The target is a phage tail assembly protein from Gammaproteobacteria.

Target sequence: MTIIATQTGELSDGLVFNGTIHKNFELRLPVMRDNGQALEETEERFQTVDGFAADYYYRCAVMAATLVRLGDIPQEELTAELLHDNMTPEDFNILLASRNVLKVKRNGGNPGSPDSGSQSLSSGATE

Starting minibinder sequence: SLTRFRKWVKAFIKMMEENPEFKDPSLYALAESVVPRLEELLKLGLSEGEERAVENAVIEELKAKAKQIEDPEVRAWSEDNIRVIENQ

All structures and binding outcomes described here are computational predictions, and none comes from an experiment.

The first mutant carries T3R, in helix 1 of the binder, where Thr3 only grazes the target's Glu43. With this substitution, the binder is predicted to bind better than the starting sequence. Arg3 also makes only marginal contact with Glu43, while the binder's Lys7 gains packing against the target's Glu40. Extra positive charge near these glutamates may help. The mutant becomes the parent sequence, the best design so far, on which further substitutions are made.

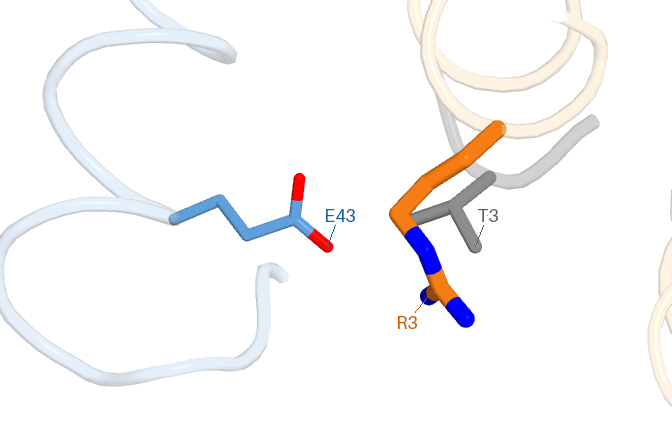
Close-up of T3R, with the old side chain in gray, the new one in orange and the target's Glu43 in blue. Each close-up shows one of several predicted models, with close polar atoms joined by dashes; the description keeps to bonds found in a majority of the models.

A11L enlarges a helix 1 alanine that rests against the target's Met32 and Asn35. Adding it should make binding much weaker. No reliable bound arrangement emerges, possibly because leucine needs more room than this site offers. Ala11 is kept.

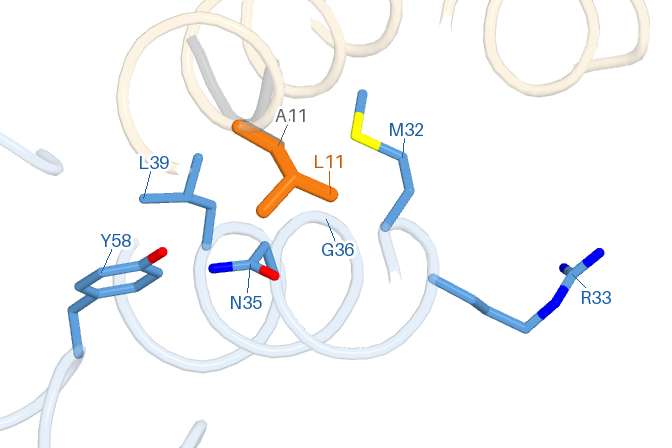
A11L overlaid on the parent pose, with target residues including Met32, Asn35 and Gly36.

W8R replaces a helix 1 tryptophan that lies across the target's Met32, Arg33, Gly36 and Gln37 and hydrogen-bonds to Glu40. The mutant is predicted to fall far short of the parent sequence, and its placement is uncertain. Arginine could in principle pair with Glu40, but probably cannot replace a broad ring covering the helix surface that glycine leaves exposed.

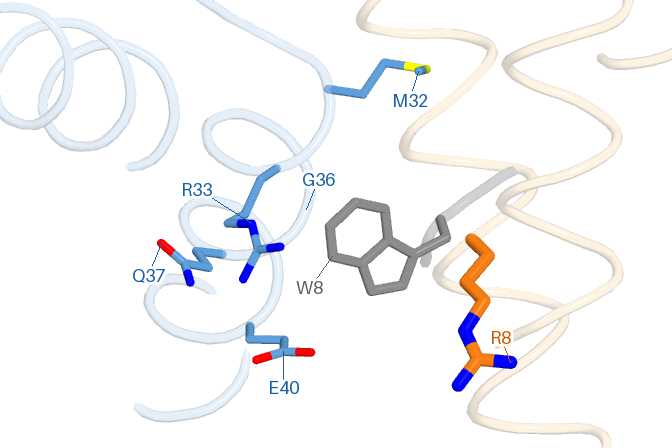
W8R with the target's Met32, Arg33, Gly36, Gln37 and Glu40.

E21R reverses the charge of a binder loop residue that forms a salt bridge with the target's Arg106 and a hydrogen bond with Asn107. Should the binder carry it, predicted affinity will fall sharply. The complex cannot be modelled with confidence, but attraction to Arg106 plausibly turns into repulsion.

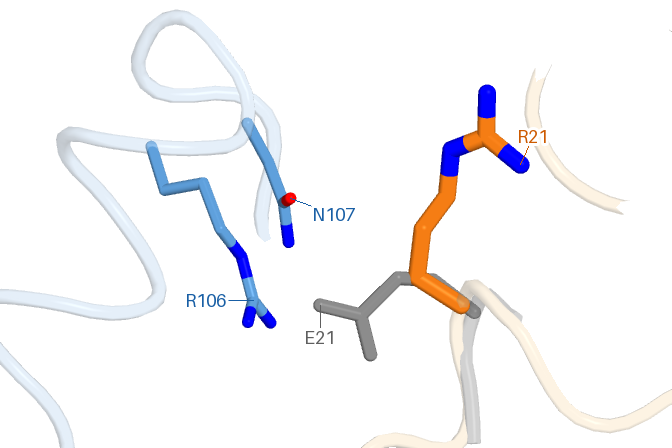
E21R overlaid on the parent pose, beside the target's Arg106 and Asn107.

K10F alters a helix 1 lysine that touches Val49 and pairs with Asp50 in a target loop. Carrying it, the binder is expected to bind far worse than the parent sequence. Its contacts are unresolved. Phenylalanine might suit the valine, but cannot form the salt bridge, which may be the more valuable interaction.

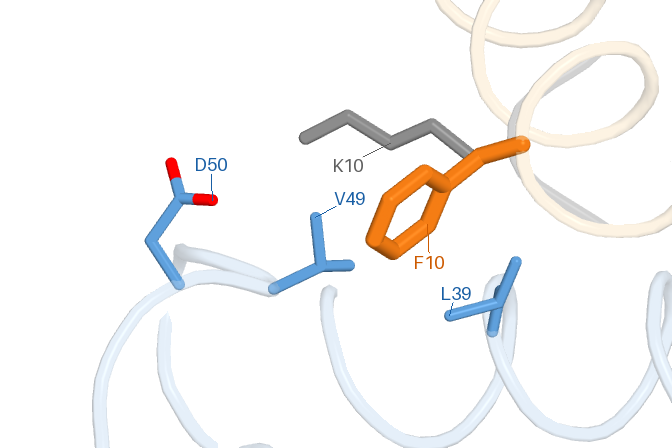
K10F with the target's Leu39, Val49 and Asp50.

A11Y places an aromatic ring where the binder's alanine meets the target's Met32 and Asn35. This should weaken binding greatly. As with leucine, no dependable complex results, consistent with a close approach between the helices that leaves little space for a side chain.

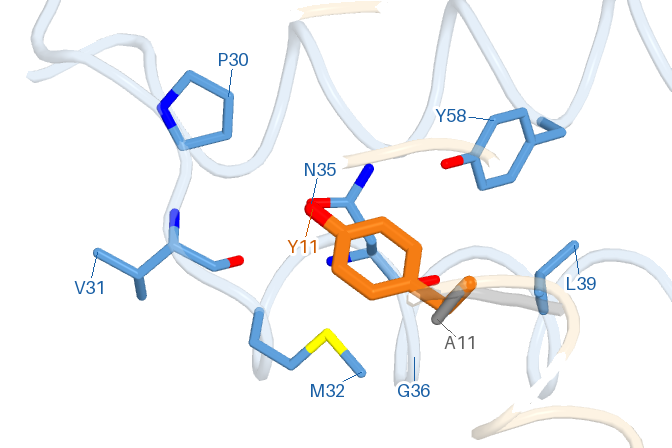
A11Y overlaid on the parent pose, with target residues including Met32, Asn35 and Tyr58.

W8Y puts a smaller aromatic residue in place of the tryptophan spanning the target's Met32, Arg33, Gly36, Gln37 and Glu40. In the prediction, this mutant greatly underperforms the parent sequence and has no well-defined position on the target. Aromatic character alone appears insufficient.

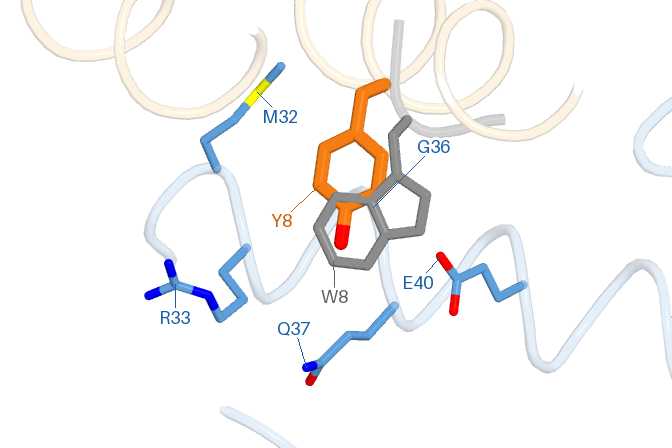
W8Y with the target's Met32, Arg33, Gly36, Gln37 and Glu40.

The next mutant combines W8Y with N81F. Trp8 covers the target's Met32 and nearby residues, whereas Asn81, in binder helix 4, just brushes Met32. With both substitutions, computed affinity drops steeply, and the binding geometry is uncertain. The added phenylalanine does not rescue W8Y, although its own effect cannot be separated out.

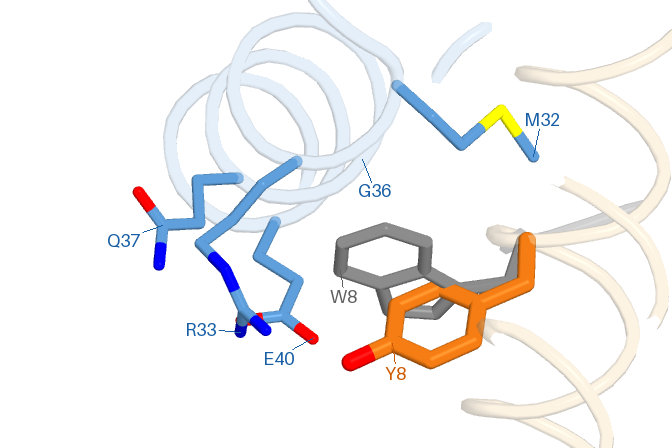
W8Y in the double mutant, overlaid on the parent pose, with target residues including Met32, Gly36 and Glu40.

R4K and F12M are made together in helix 1. Arg4 lies against the target's Glu40 and forms a salt bridge with it, and Phe12 contacts the target's Met32. Carrying both, the binder is predicted to bind better than the parent sequence. Lys4 keeps the salt bridge without the packing, and Met12 still meets Met32. Flexible methionine may fit more comfortably, but neither substitution can be credited alone. Both enter the parent sequence, alongside T3R.

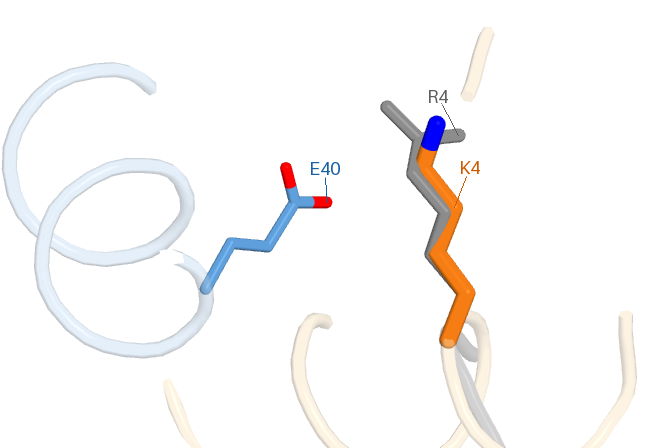
R4K beside the target's Glu40.

A11S adds a hydroxyl to the alanine facing the target's Met32 and Asn35. The addition should make binding much weaker, and no trustworthy pose is found. Serine is only slightly larger, so the cost of burying a polar group may compound the tight fit.

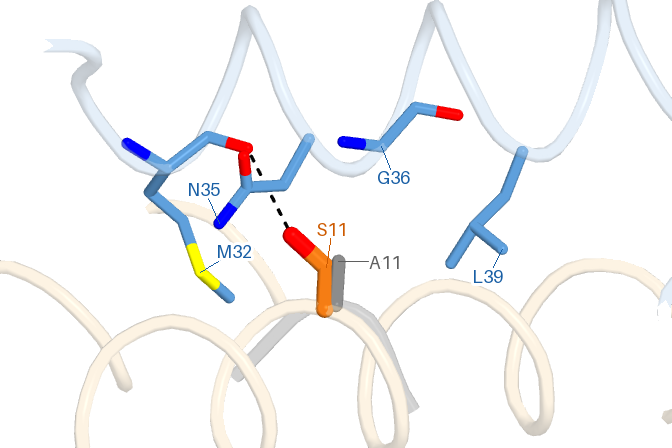
A11S with the target's Met32, Asn35, Gly36 and Leu39.

W8Y is now made in the updated parent sequence, where Trp8 contacts the target's Met32, Arg33, Gly36 and Gln37, and both packs against and hydrogen-bonds to Glu40. The mutant is predicted to trail the parent sequence by a wide margin. Tyr8 retains only the Gly36 contact. The binder's Ala11 also loses the target's Met32, although its Met15 gains Asn35. Tyrosine seems unable to reproduce either the coverage or the hydrogen bond of tryptophan.

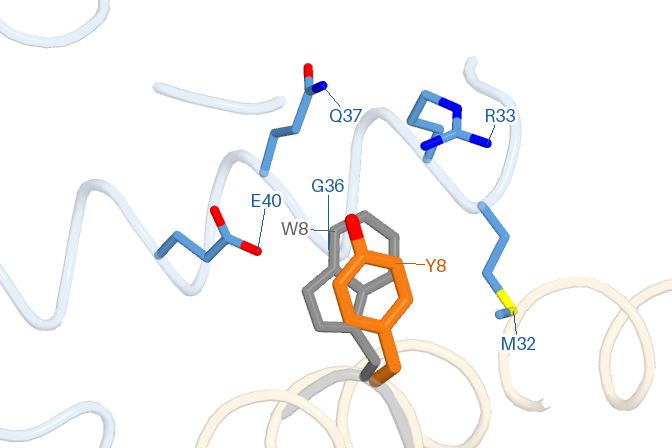
W8Y in the updated background, with the target's Met32, Arg33, Gly36, Gln37 and Glu40.

A11I introduces a branched hydrophobic residue at the alanine that touches the target's Met32 and Asn35. Should the binder carry it, affinity is expected to fall substantially. No new contacts can be assigned, but the leucine, tyrosine, serine and isoleucine mutants together suggest a site that fits little more than a methyl group.

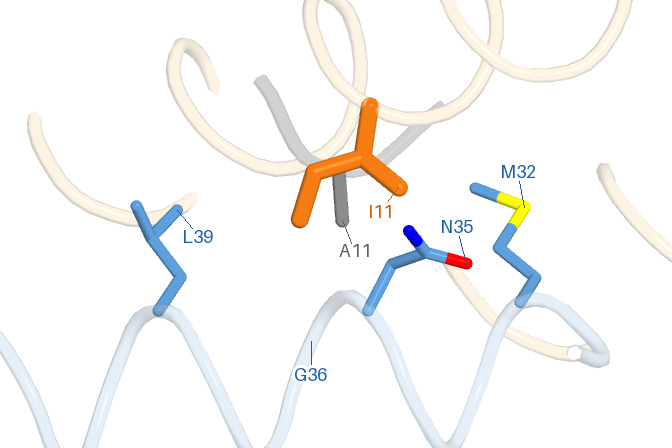
A11I with the target's Met32, Asn35, Gly36 and Leu39.

K4Y exchanges the lysine paired with the target's Glu40 for tyrosine. With it, the modelled binder binds far worse than the parent sequence and cannot be placed reliably. Arginine and lysine both form the salt bridge, so loss of positive charge is a likely cause.

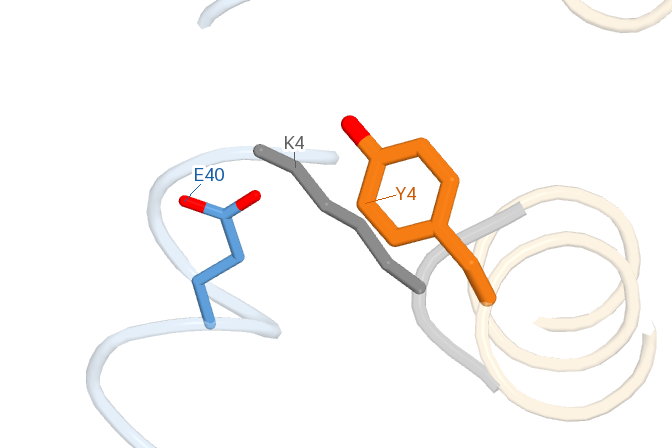
K4Y beside the target's Glu40.

W8T sets a short polar residue where tryptophan reaches from the target's Met32 across Gly36 to Glu40. This should make binding far weaker. The bound structure is uncertain, but threonine presumably leaves most of that surface uncovered.

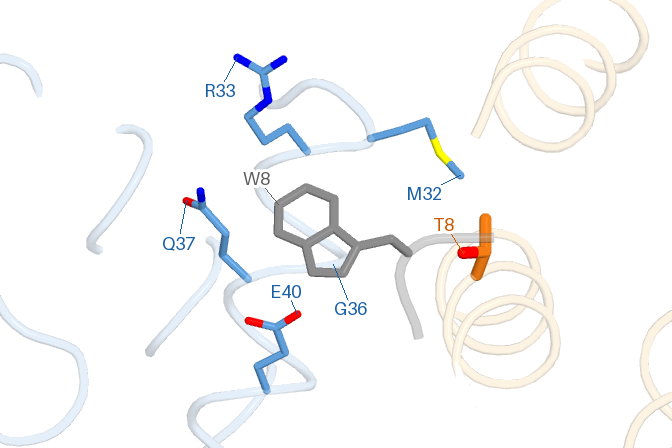
W8T with the target's Met32, Arg33, Gly36, Gln37 and Glu40.

E18K and F22Y change the end of helix 1 and the following loop. Glu18 makes a salt bridge and a backbone hydrogen bond with the target's Lys103, and Phe22 leans on the target's Arg106. The double mutant is predicted to underperform the parent sequence severely, with no credible pose. Lys18 may repel Lys103, or the Tyr22 hydroxyl may fit poorly; this mutant cannot distinguish the two.

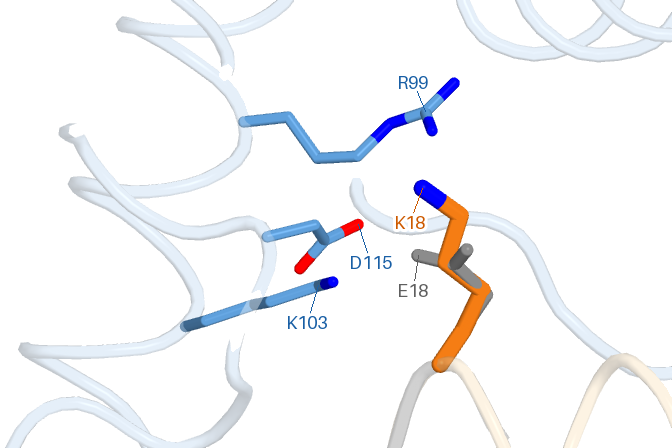
E18K overlaid on the parent pose, with the target's Arg99, Lys103 and Asp115.

K7L replaces a helix 1 lysine that runs along the target's Leu39, Glu40 and Glu43 and forms a salt bridge with Glu43. With this substitution, predicted affinity rises sharply. Leu7 gives up the salt bridge but keeps the packing and also reaches the target's Val49. Elsewhere, the binder's Lys4 and Met15 gain packing against Glu40 and Asn35, respectively, while its Glu18 loses the salt bridge to Lys103. The nonpolar patch formed by Leu39 and Val49 probably suits leucine better than a charged residue. K7L joins the parent sequence.

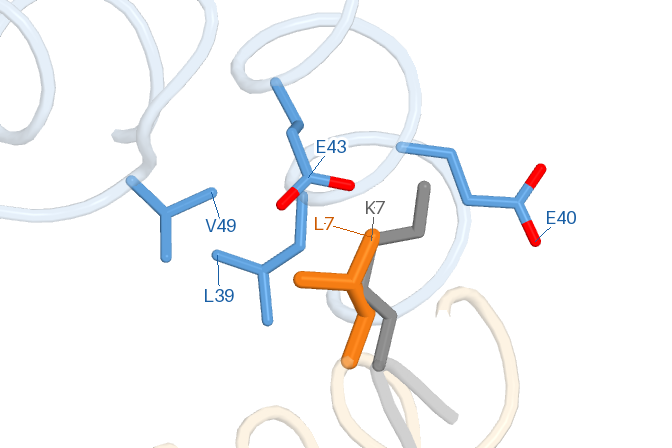
K7L with the target's Leu39, Glu40, Glu43 and Val49.

L7A and K14L are combined in helix 1. Leu7 contacts the target's Leu39, Glu40, Glu43 and Val49, and Lys14 rests on the target's Leu39 and Tyr58. Carrying both, the binder is expected to bind much worse than the parent sequence. Ala7 scarcely reaches Leu39 and Glu43, and Leu14 keeps only Tyr58. The binder's Arg3 gains a salt bridge to Glu43 and its Trp8 gains packing against Glu40, but its Glu21 loses the hydrogen bond to Asn107. Thinner packing around Leu39 may be responsible, and either substitution could contribute.

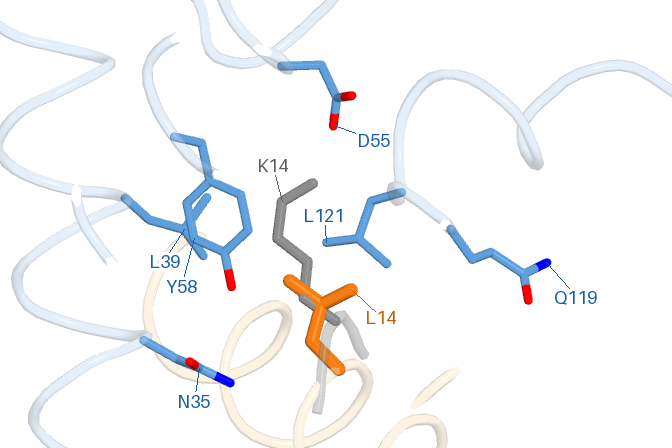
K14L with target residues including Leu39, Asp55 and Tyr58.

E18S shortens a glutamate that now hydrogen-bonds to the target's Asn35 and makes a backbone hydrogen bond with Lys103. Adding it should leave binding about the same. Ser18 keeps the backbone bond, but both it and the binder's Met15 lose contact with Asn35, while Arg3 gains a salt bridge to the target's Glu43. The glutamate side chain thus appears dispensable in this background. The parent sequence is retained.

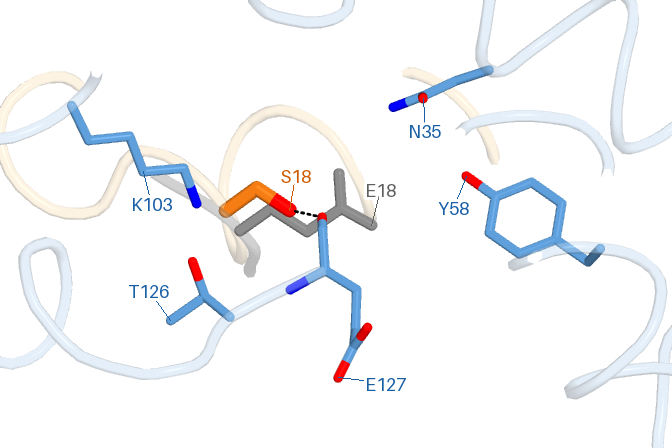
E18S with target residues including Asn35, Tyr58 and Lys103.

The best design in the series carries T3R, R4K, K7L and F12M. It has a confidently modelled interface and is predicted to bind far better than the starting sequence.

Its sequence is: SLRKFRLWVKAMIKMMEENPEFKDPSLYALAESVVPRLEELLKLGLSEGEERAVENAVIEELKAKAKQIEDPEVRAWSEDNIRVIENQ

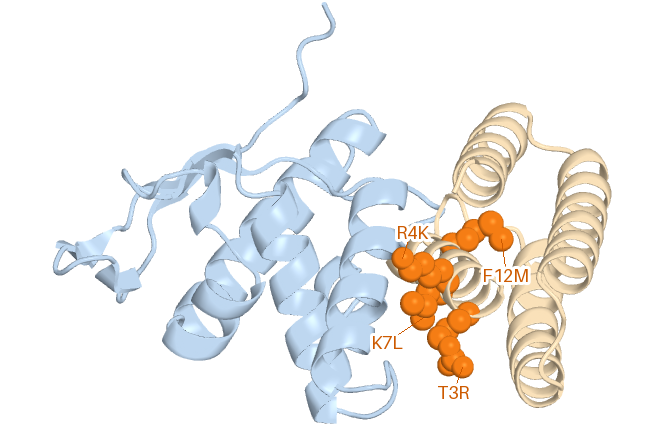
The whole final complex, with the target in pale blue, the binder in pale orange and the side chains that differ from the start as orange spheres.

Overall, the predictions favor a binder whose helix 1 fits closely along the target from Met32 to Glu43. They call for tryptophan at position 8 to cover Gly36 and hydrogen-bond to Glu40, alanine at 11 against Met32 and Asn35, and leucine at 7 against Leu39 and Val49. The binder's Met12 and Met15, with Asn81, Val84 and Ile85 from helix 4, complete the packing around the target's Met32.

Around this core, the predictions favor complementary charges: basic residues at binder positions 3 and 4 near Glu43 and Glu40, lysine at 10 for Asp50, and glutamate at 21 for Arg106. Position 18 accepts glutamate or serine. They argue against replacing Trp8, adding bulk or polarity at 11, exchanging the charges at 4 or 10 for aromatic rings, reversing the charge at 21, and combining E18K with F22Y or L7A with K14L.